# Reshaping a nanobody against prophage PssSM-03

The target is a protein from the Pseudomonas prophage PssSM-03.

Target sequence: MSKPFDMELFLGGVLTGSHATRHRHLRQAKAIQTAIANRWQRDNPWTWQRKHLAWFLNYQVNPNAESTRYYYLLTVHLLITRLGKSWQFKQ

Starting nanobody, numbered sequentially rather than by an antibody scheme: QVQLVESGGGLVRTGGSLRLSCAASGSSISTSLVKWYRQAPGLQREWIATILSEILKFYASSVEGRFTGSRENEETVYLYLNNLEPEDTAVYYCEVWTPDTKQSYWGQGTQVTVSS

Co-folded model of the target and the binder:
Amino acid sequence: MSKPFDMELFLGGVLTGSHATRHRHLRQAKAIQTAIANRWQRDNPWTWQRKHLAWFLNYQVNPNAESTRYYYLLTVHLLITRLGKSWQFKQ
Amino acid sequence: QVQLVESGGGLVRTGGSLRLSCAASGSSISTSLVKWYRQAPGLQREWIATILSEILKFYASSVEGRFTGSRENEETVYLYLNNLEPEDTAVYYCEVWTPDTKQSYWGQGTQVTVSS
Repeated sequence: MSKPFDMELFLGGVLTGSHATRHRHLRQAKAIQTAIANRWQRDNPWTWQRKHLAWFLNYQVNPNAESTRYYYLLTVHLLITRLGKSWQFKQ
Repeated sequence: QVQLVESGGGLVRTGGSLRLSCAASGSSISTSLVKWYRQAPGLQREWIATILSEILKFYASSVEGRFTGSRENEETVYLYLNNLEPEDTAVYYCEVWTPDTKQSYWGQGTQVTVSS
């Protein structure tokens, strides 16, 4: 049984801020990884497309939790930065 | 408290371009979430764009490909309106949501009028 792709190692070069801030980003990145893996069986961010992150942001984040959504947007920003992407999302 | 001023509206012909600004007075909005809306007379306010950063932006399908948001400094977010059509005529508003206060702040709007 294979381990999930190591998100901590993947994000190590882009995580900044306090210990608590880095822990939150890592926790959220793992939540995104789990959701995308459950839906598309892709736990490796290098295989993700814009549609995977758009799906997560549109359907997996509670729209009534504005702060939670904001912090997930920051985590998605870090993921895109690490991937070297500049994505424009559609609604 | 954040005070916002939208500017850059005006009268332009079909096919023309404008640059709208959403500027904070006395505060940085570099960590804030900036959204653009518009409201035509007699219609409900329509969300058109959300700008987190230069690499993470969202657009309504009605404006995608024609409008571009840009966060070029810590106090101002721009919305570039290209290839304007008469149906783009509206008052344009920015909303700034700040994580520090968990509150939204709104400007008074800037009028865009597109003549045929």

Every structure and binding outcome here comes from computation, not experiment.

## CDR1 and target Tyr70

The L33I candidate is predicted to engage the target far less strongly than the starting nanobody, which remains the working design. Binder Leu33 rests against Tyr70 and Leu73 on a target helix, whereas the isoleucine version has no reliable placement. Branching next to the backbone may fit poorly among the present neighbours.

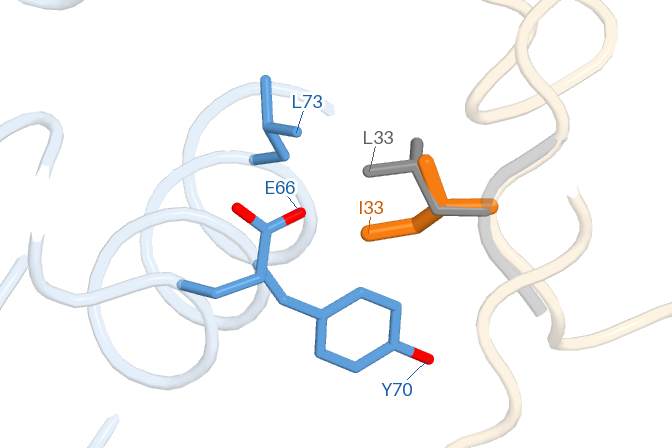
L33I laid onto the earlier pose, with the old side chain gray, the new one orange, and target Glu66, Tyr70 and Leu73 blue. Throughout, dashed lines are the polar contacts of just the one model drawn; the text follows the consensus of the predictions, so the two can differ.

Carrying T31D, the modelled complex appears much less stable than the working design. Binder Thr31 hydrogen-bonds to target Tyr70 through its backbone. Aspartate could do the same, so that contact alone does not explain why the binding arrangement becomes uncertain.

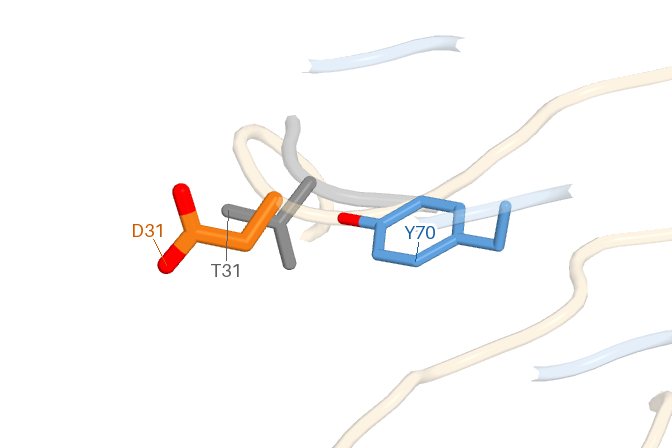
T31D beside target Tyr70.

## CDR2 between helix and strand

After S53K, the binder is expected to bind more loosely. Its Ser53 hydrogen-bonds to target His77, and with lysine no dependable pose emerges. A long, charged side chain probably cannot reproduce the short reach of a hydroxyl.

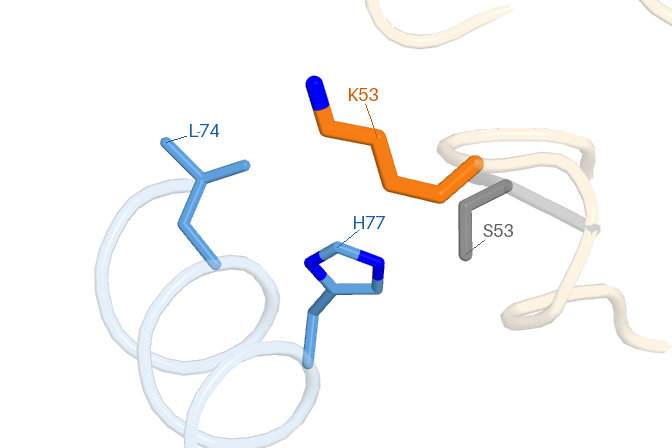
S53K near target Leu74 and His77.

Carrying I55S, the binder is predicted to bind far worse than the working design. Its Ile55 lies against target His77, Ile80, Thr81 and Ser86 while its backbone pairs with target Trp87. Serine leaves the docking unresolved, plausibly because it removes the nonpolar bulk that bridges helix and strand.

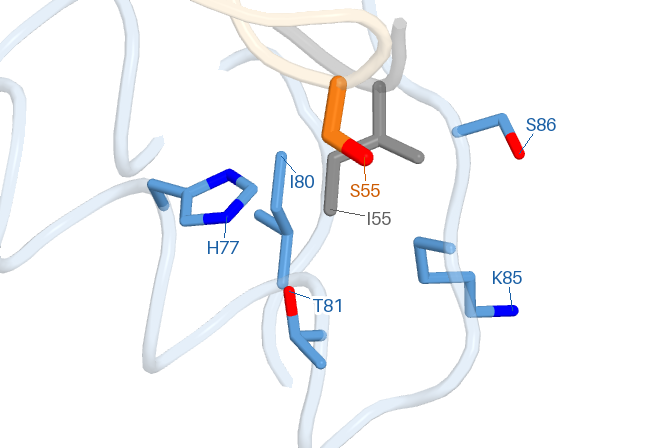
I55S among target His77, Ile80, Thr81 and Ser86.

The F58M candidate engages the target much less strongly in the prediction. Binder Phe58 covers a hydrophobic patch of target Leu57, Leu73 and Phe89. Methionine is also nonpolar but yields no trustworthy pose, perhaps because it is too flexible to brace the patch.

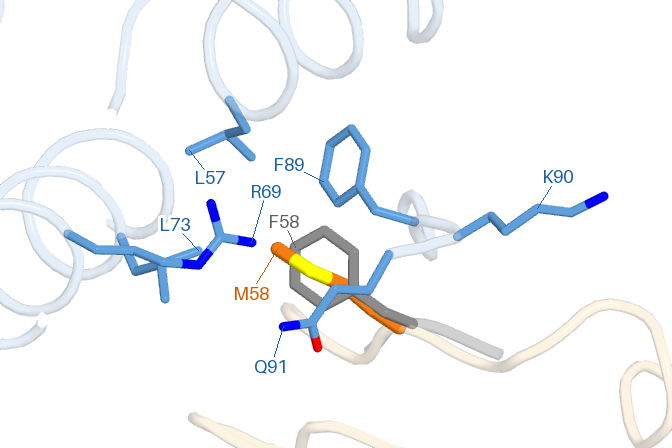
F58M facing target Leu57, Leu73 and Phe89.

## The CDR3 rim and the base of CDR1

With K102I, the computed complex looks far less stable. Binder Lys102 only grazes target Ser67, yet the candidate cannot be placed with confidence. So light a contact does not account for the loss.

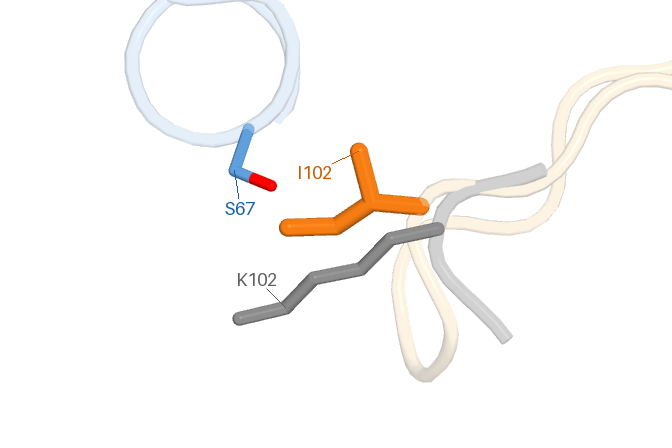
K102I laid onto the earlier pose, near target Ser67.

After V34A, the binder is predicted to bind tighter, and this candidate becomes the working design. Neither valine nor alanine at binder position 34 touches the target steadily, and binder Glu64 loses its contact with target Lys90. The contacts do not explain the gain, though a smaller side chain might let the neighbouring loops settle differently.

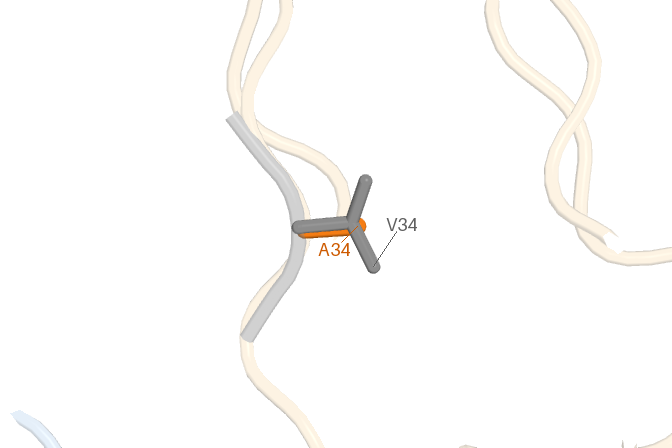
V34A, with no target residue close enough to draw.

## Along the target helix

Carrying L56F, the binder is expected to bind far worse than the new working design. Its Leu56 sits among target Leu73, Val76, His77, Ile80 and Phe89, and phenylalanine gives no convincing pose. The ring suits this mostly hydrophobic groove chemically, but may lack room with the surrounding binder side chains as they stand.

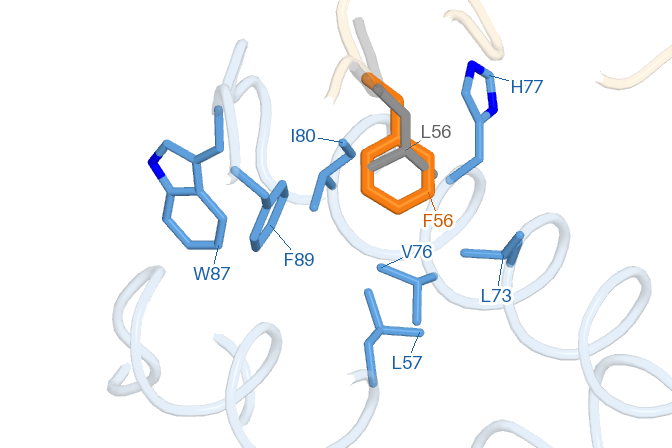
L56F among target Leu73, Val76, His77, Ile80 and Phe89.

The K35N candidate is predicted to engage the target about as strongly as the working design, and is not kept. Binder Lys35 forms a salt bridge with target Glu66, while the shorter, neutral asparagine makes no lasting contact. The charge pair seems to add little, as is common when water competes for both partners.

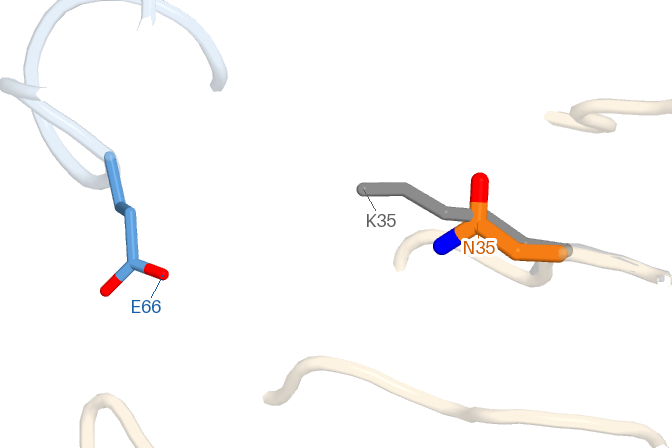
K35N opposite target Glu66.

Carrying L52V, the modelled complex appears far less stable. Binder Leu52 touches target Tyr70, Leu73 and Leu74; valine keeps the leucines but trades Tyr70 for His77. Elsewhere, binder Thr31, Leu56 and Phe58 lose their contacts with target Tyr70, Leu73 and Leu57, respectively. New contacts, including a hydrogen bond from binder Lys35 to target Tyr70, apparently do not compensate in this setting.

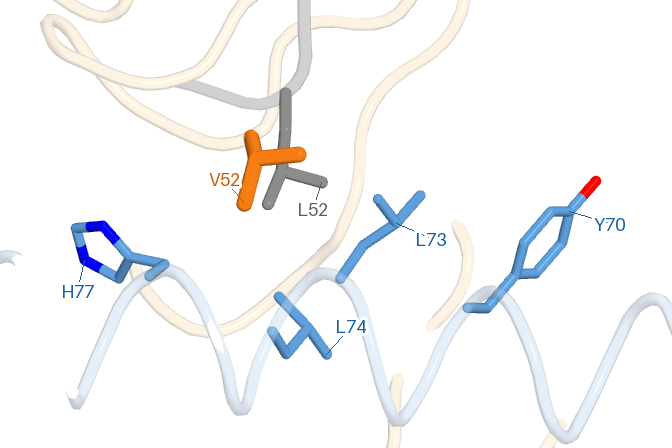
L52V against target Tyr70, Leu73, Leu74 and His77.

## The loops around the hydrophobic patch

After I55P, the binder is expected to bind much more loosely, and its position becomes uncertain. Proline constrains the backbone and has no amide hydrogen. It may therefore disturb both the pairing of binder Ile55 with target Trp87 and its packing around target Ile80.

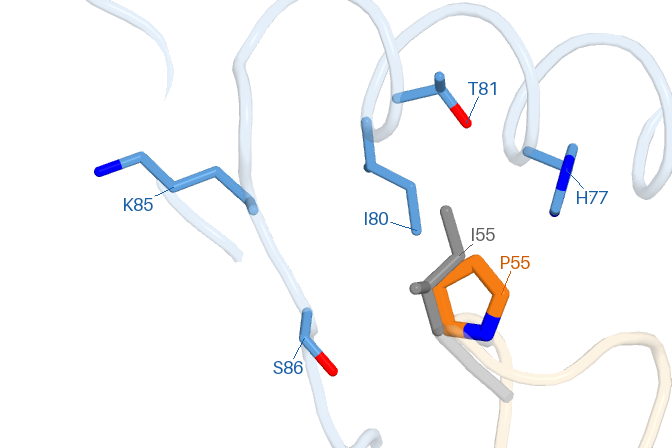
I55P laid onto the earlier pose, by target His77, Ile80, Thr81 and Ser86.

Carrying P99L, the binder is predicted to bind worse than the working design. Its Pro99 in CDR3 leans on target Tyr70, but the leucine meets target Pro4 and Gln33 in a different binding arrangement. Proline's rigidity may help hold the loop in shape for the original site.

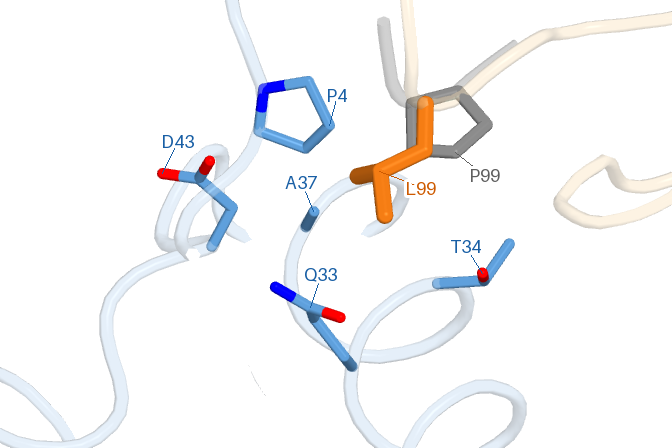
P99L near target Pro4 and Gln33, with the old binder laid onto the new pose.

The T31D/S32D/L52F candidate has far weaker computed binding and no reliable pose. Binder Thr31, Ser32 and Leu52 all meet target Tyr70, Ser32 only faintly. Added negative charge or added bulk could be responsible, although T31D alone was already damaging in the starting nanobody.

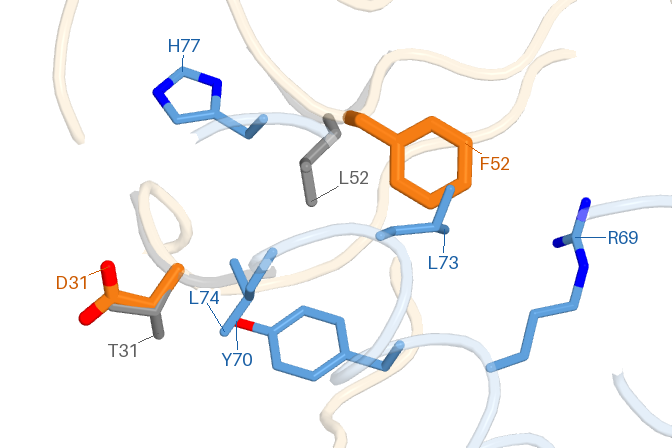
L52F and T31D laid onto the earlier pose, around target Tyr70, Leu73, Leu74 and His77.

## Around target Leu73

Carrying L33I/L52V/F58I, the modelled complex appears more stable, and the candidate becomes the working design. Binder Ile33 reaches target Tyr70, Leu73 and Leu74, where Leu33 in the preceding working design met only Leu73. Binder Val52 retains just target Leu73, and Ile58 just target Phe89. Binder Thr31 loses its hydrogen bond to target Tyr70 as binder Lys35 gains one, and binder Lys57 adds backbone pairing with target Trp87.

L33I and L52V each fared very badly as single substitutions, so the effects evidently depend on context. The side chains probably repack as a group, and none can take the credit alone.

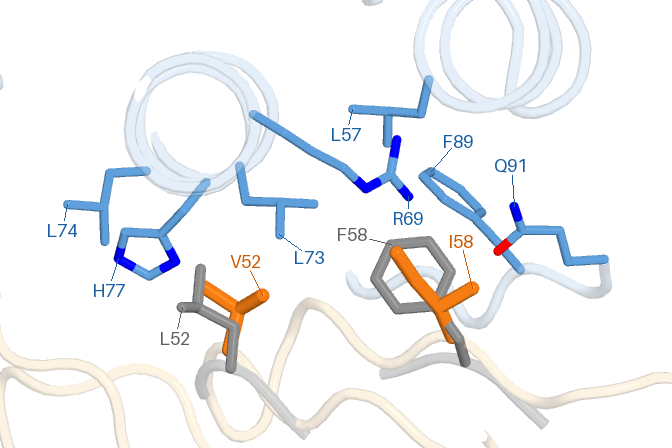
F58I and L52V with target Leu57, Leu73, Leu74 and Phe89.

After I33L/V52F/I58F, the binder is predicted to bind more loosely. Its Leu33 retreats to target Leu73, while Phe52 spreads along the target helix and Phe58 regains its broad patch. However, binder Lys35 and Glu95 lose their hydrogen bonds to target Tyr70. Wider hydrophobic coverage may be a poor trade when it displaces polar contacts.

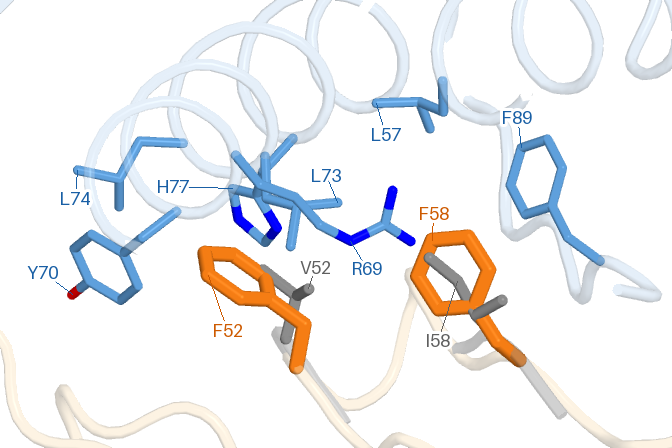
I58F and V52F with target Leu57, Tyr70, Leu73, His77 and Phe89.

## CDR3 and the CDR2 groove

Carrying P99I, the binder is expected to bind worse than the working design. Its Pro99 now rests on target Leu74, and isoleucine reaches target Tyr71 as well. Yet binder Glu95 again loses its hydrogen bond to target Tyr70, consistent with proline supporting the shape of CDR3.

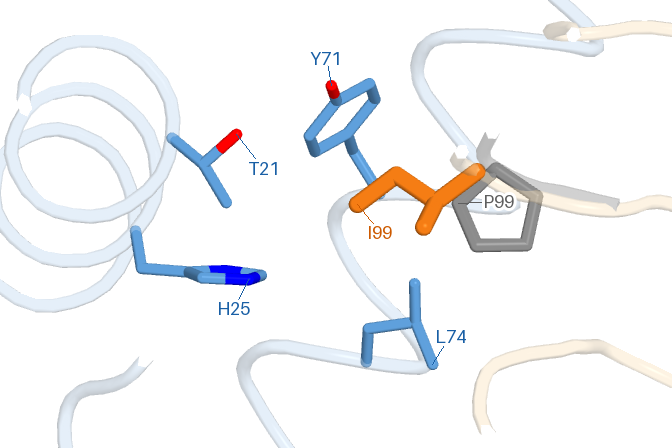
P99I beside target Tyr71 and Leu74.

The L56F candidate is predicted to engage the target more strongly than the working design, and replaces it. Binder Phe56 keeps the leucine's contacts with target Val76, His77, Ile80 and Phe89 and adds target Leu57 and Leu73, while binder Val52 lets go of Leu73.

The same substitution was strongly disfavored before L33I/L52V/F58I. A plausible reading is that the ring now fills space vacated by binder Phe58, which used to cover target Leu57 and Leu73.

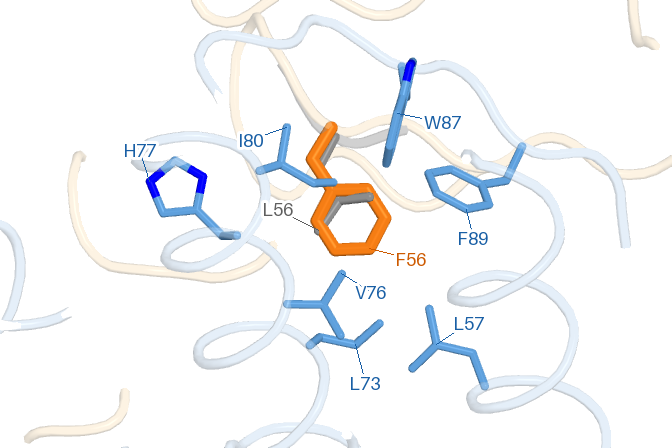
L56F among target Leu57, Leu73, Val76, His77, Ile80 and Phe89.

With S53G/I58V/W97S, the computed complex looks far less stable and has no well-defined arrangement. Each substitution trims a contacting side chain: binder Ser53 bonds to target His77, binder Ile58 touches target Phe89, and binder Trp97 lies against target Tyr70 and Tyr71. Any of these losses could matter, and their effects cannot be separated.

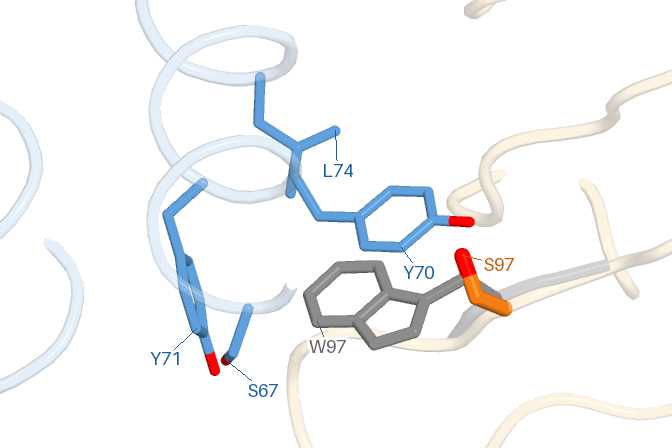
W97S laid onto the earlier pose, near target Ser67, Tyr70, Tyr71 and Leu74.

## The whole interface

The best design carries L33I/V34A/L52V/L56F/F58I. Its interface is modelled with confidence, and it is predicted to bind far better than the starting nanobody.

Final sequence: QVQLVESGGGLVRTGGSLRLSCAASGSSISTSIAKWYRQAPGLQREWIATIVSEIFKIYASSVEGRFTGSRENEETVYLYLNNLEPEDTAVYYCEVWTPDTKQSYWGQGTQVTVSS

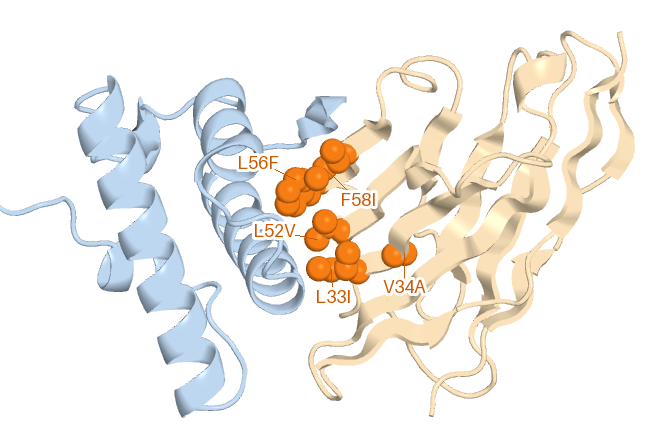
The final complex, with the target pale blue, the binder pale orange and side chains that differ from the start as orange spheres.

The predictions favor a binder whose CDR2 pairs with the target strand, through the backbones of binder Ile55, Lys57 and Tyr59, while filling the adjacent groove with hydrophobic side chains. They favor isoleucine at binder position 55, and phenylalanine at 56 when it is accompanied by the compact, branched Ile33, Val52 and Ile58. These positions are best chosen together, alongside a small alanine at 34.

Along the helix, the favored binder offers a small hydroxyl at Ser53 to target His77, hydrogen bonds from Lys35 and Glu95 to target Tyr70, and the ring of Trp97 to target Tyr70 and Tyr71. It also keeps Pro99 and Lys102. In the backgrounds tried, the predictions disfavor aspartate at binder position 31, lysine at 53, serine or proline at 55, methionine at 58, and extra bulk that costs the hydrogen bonds to target Tyr70.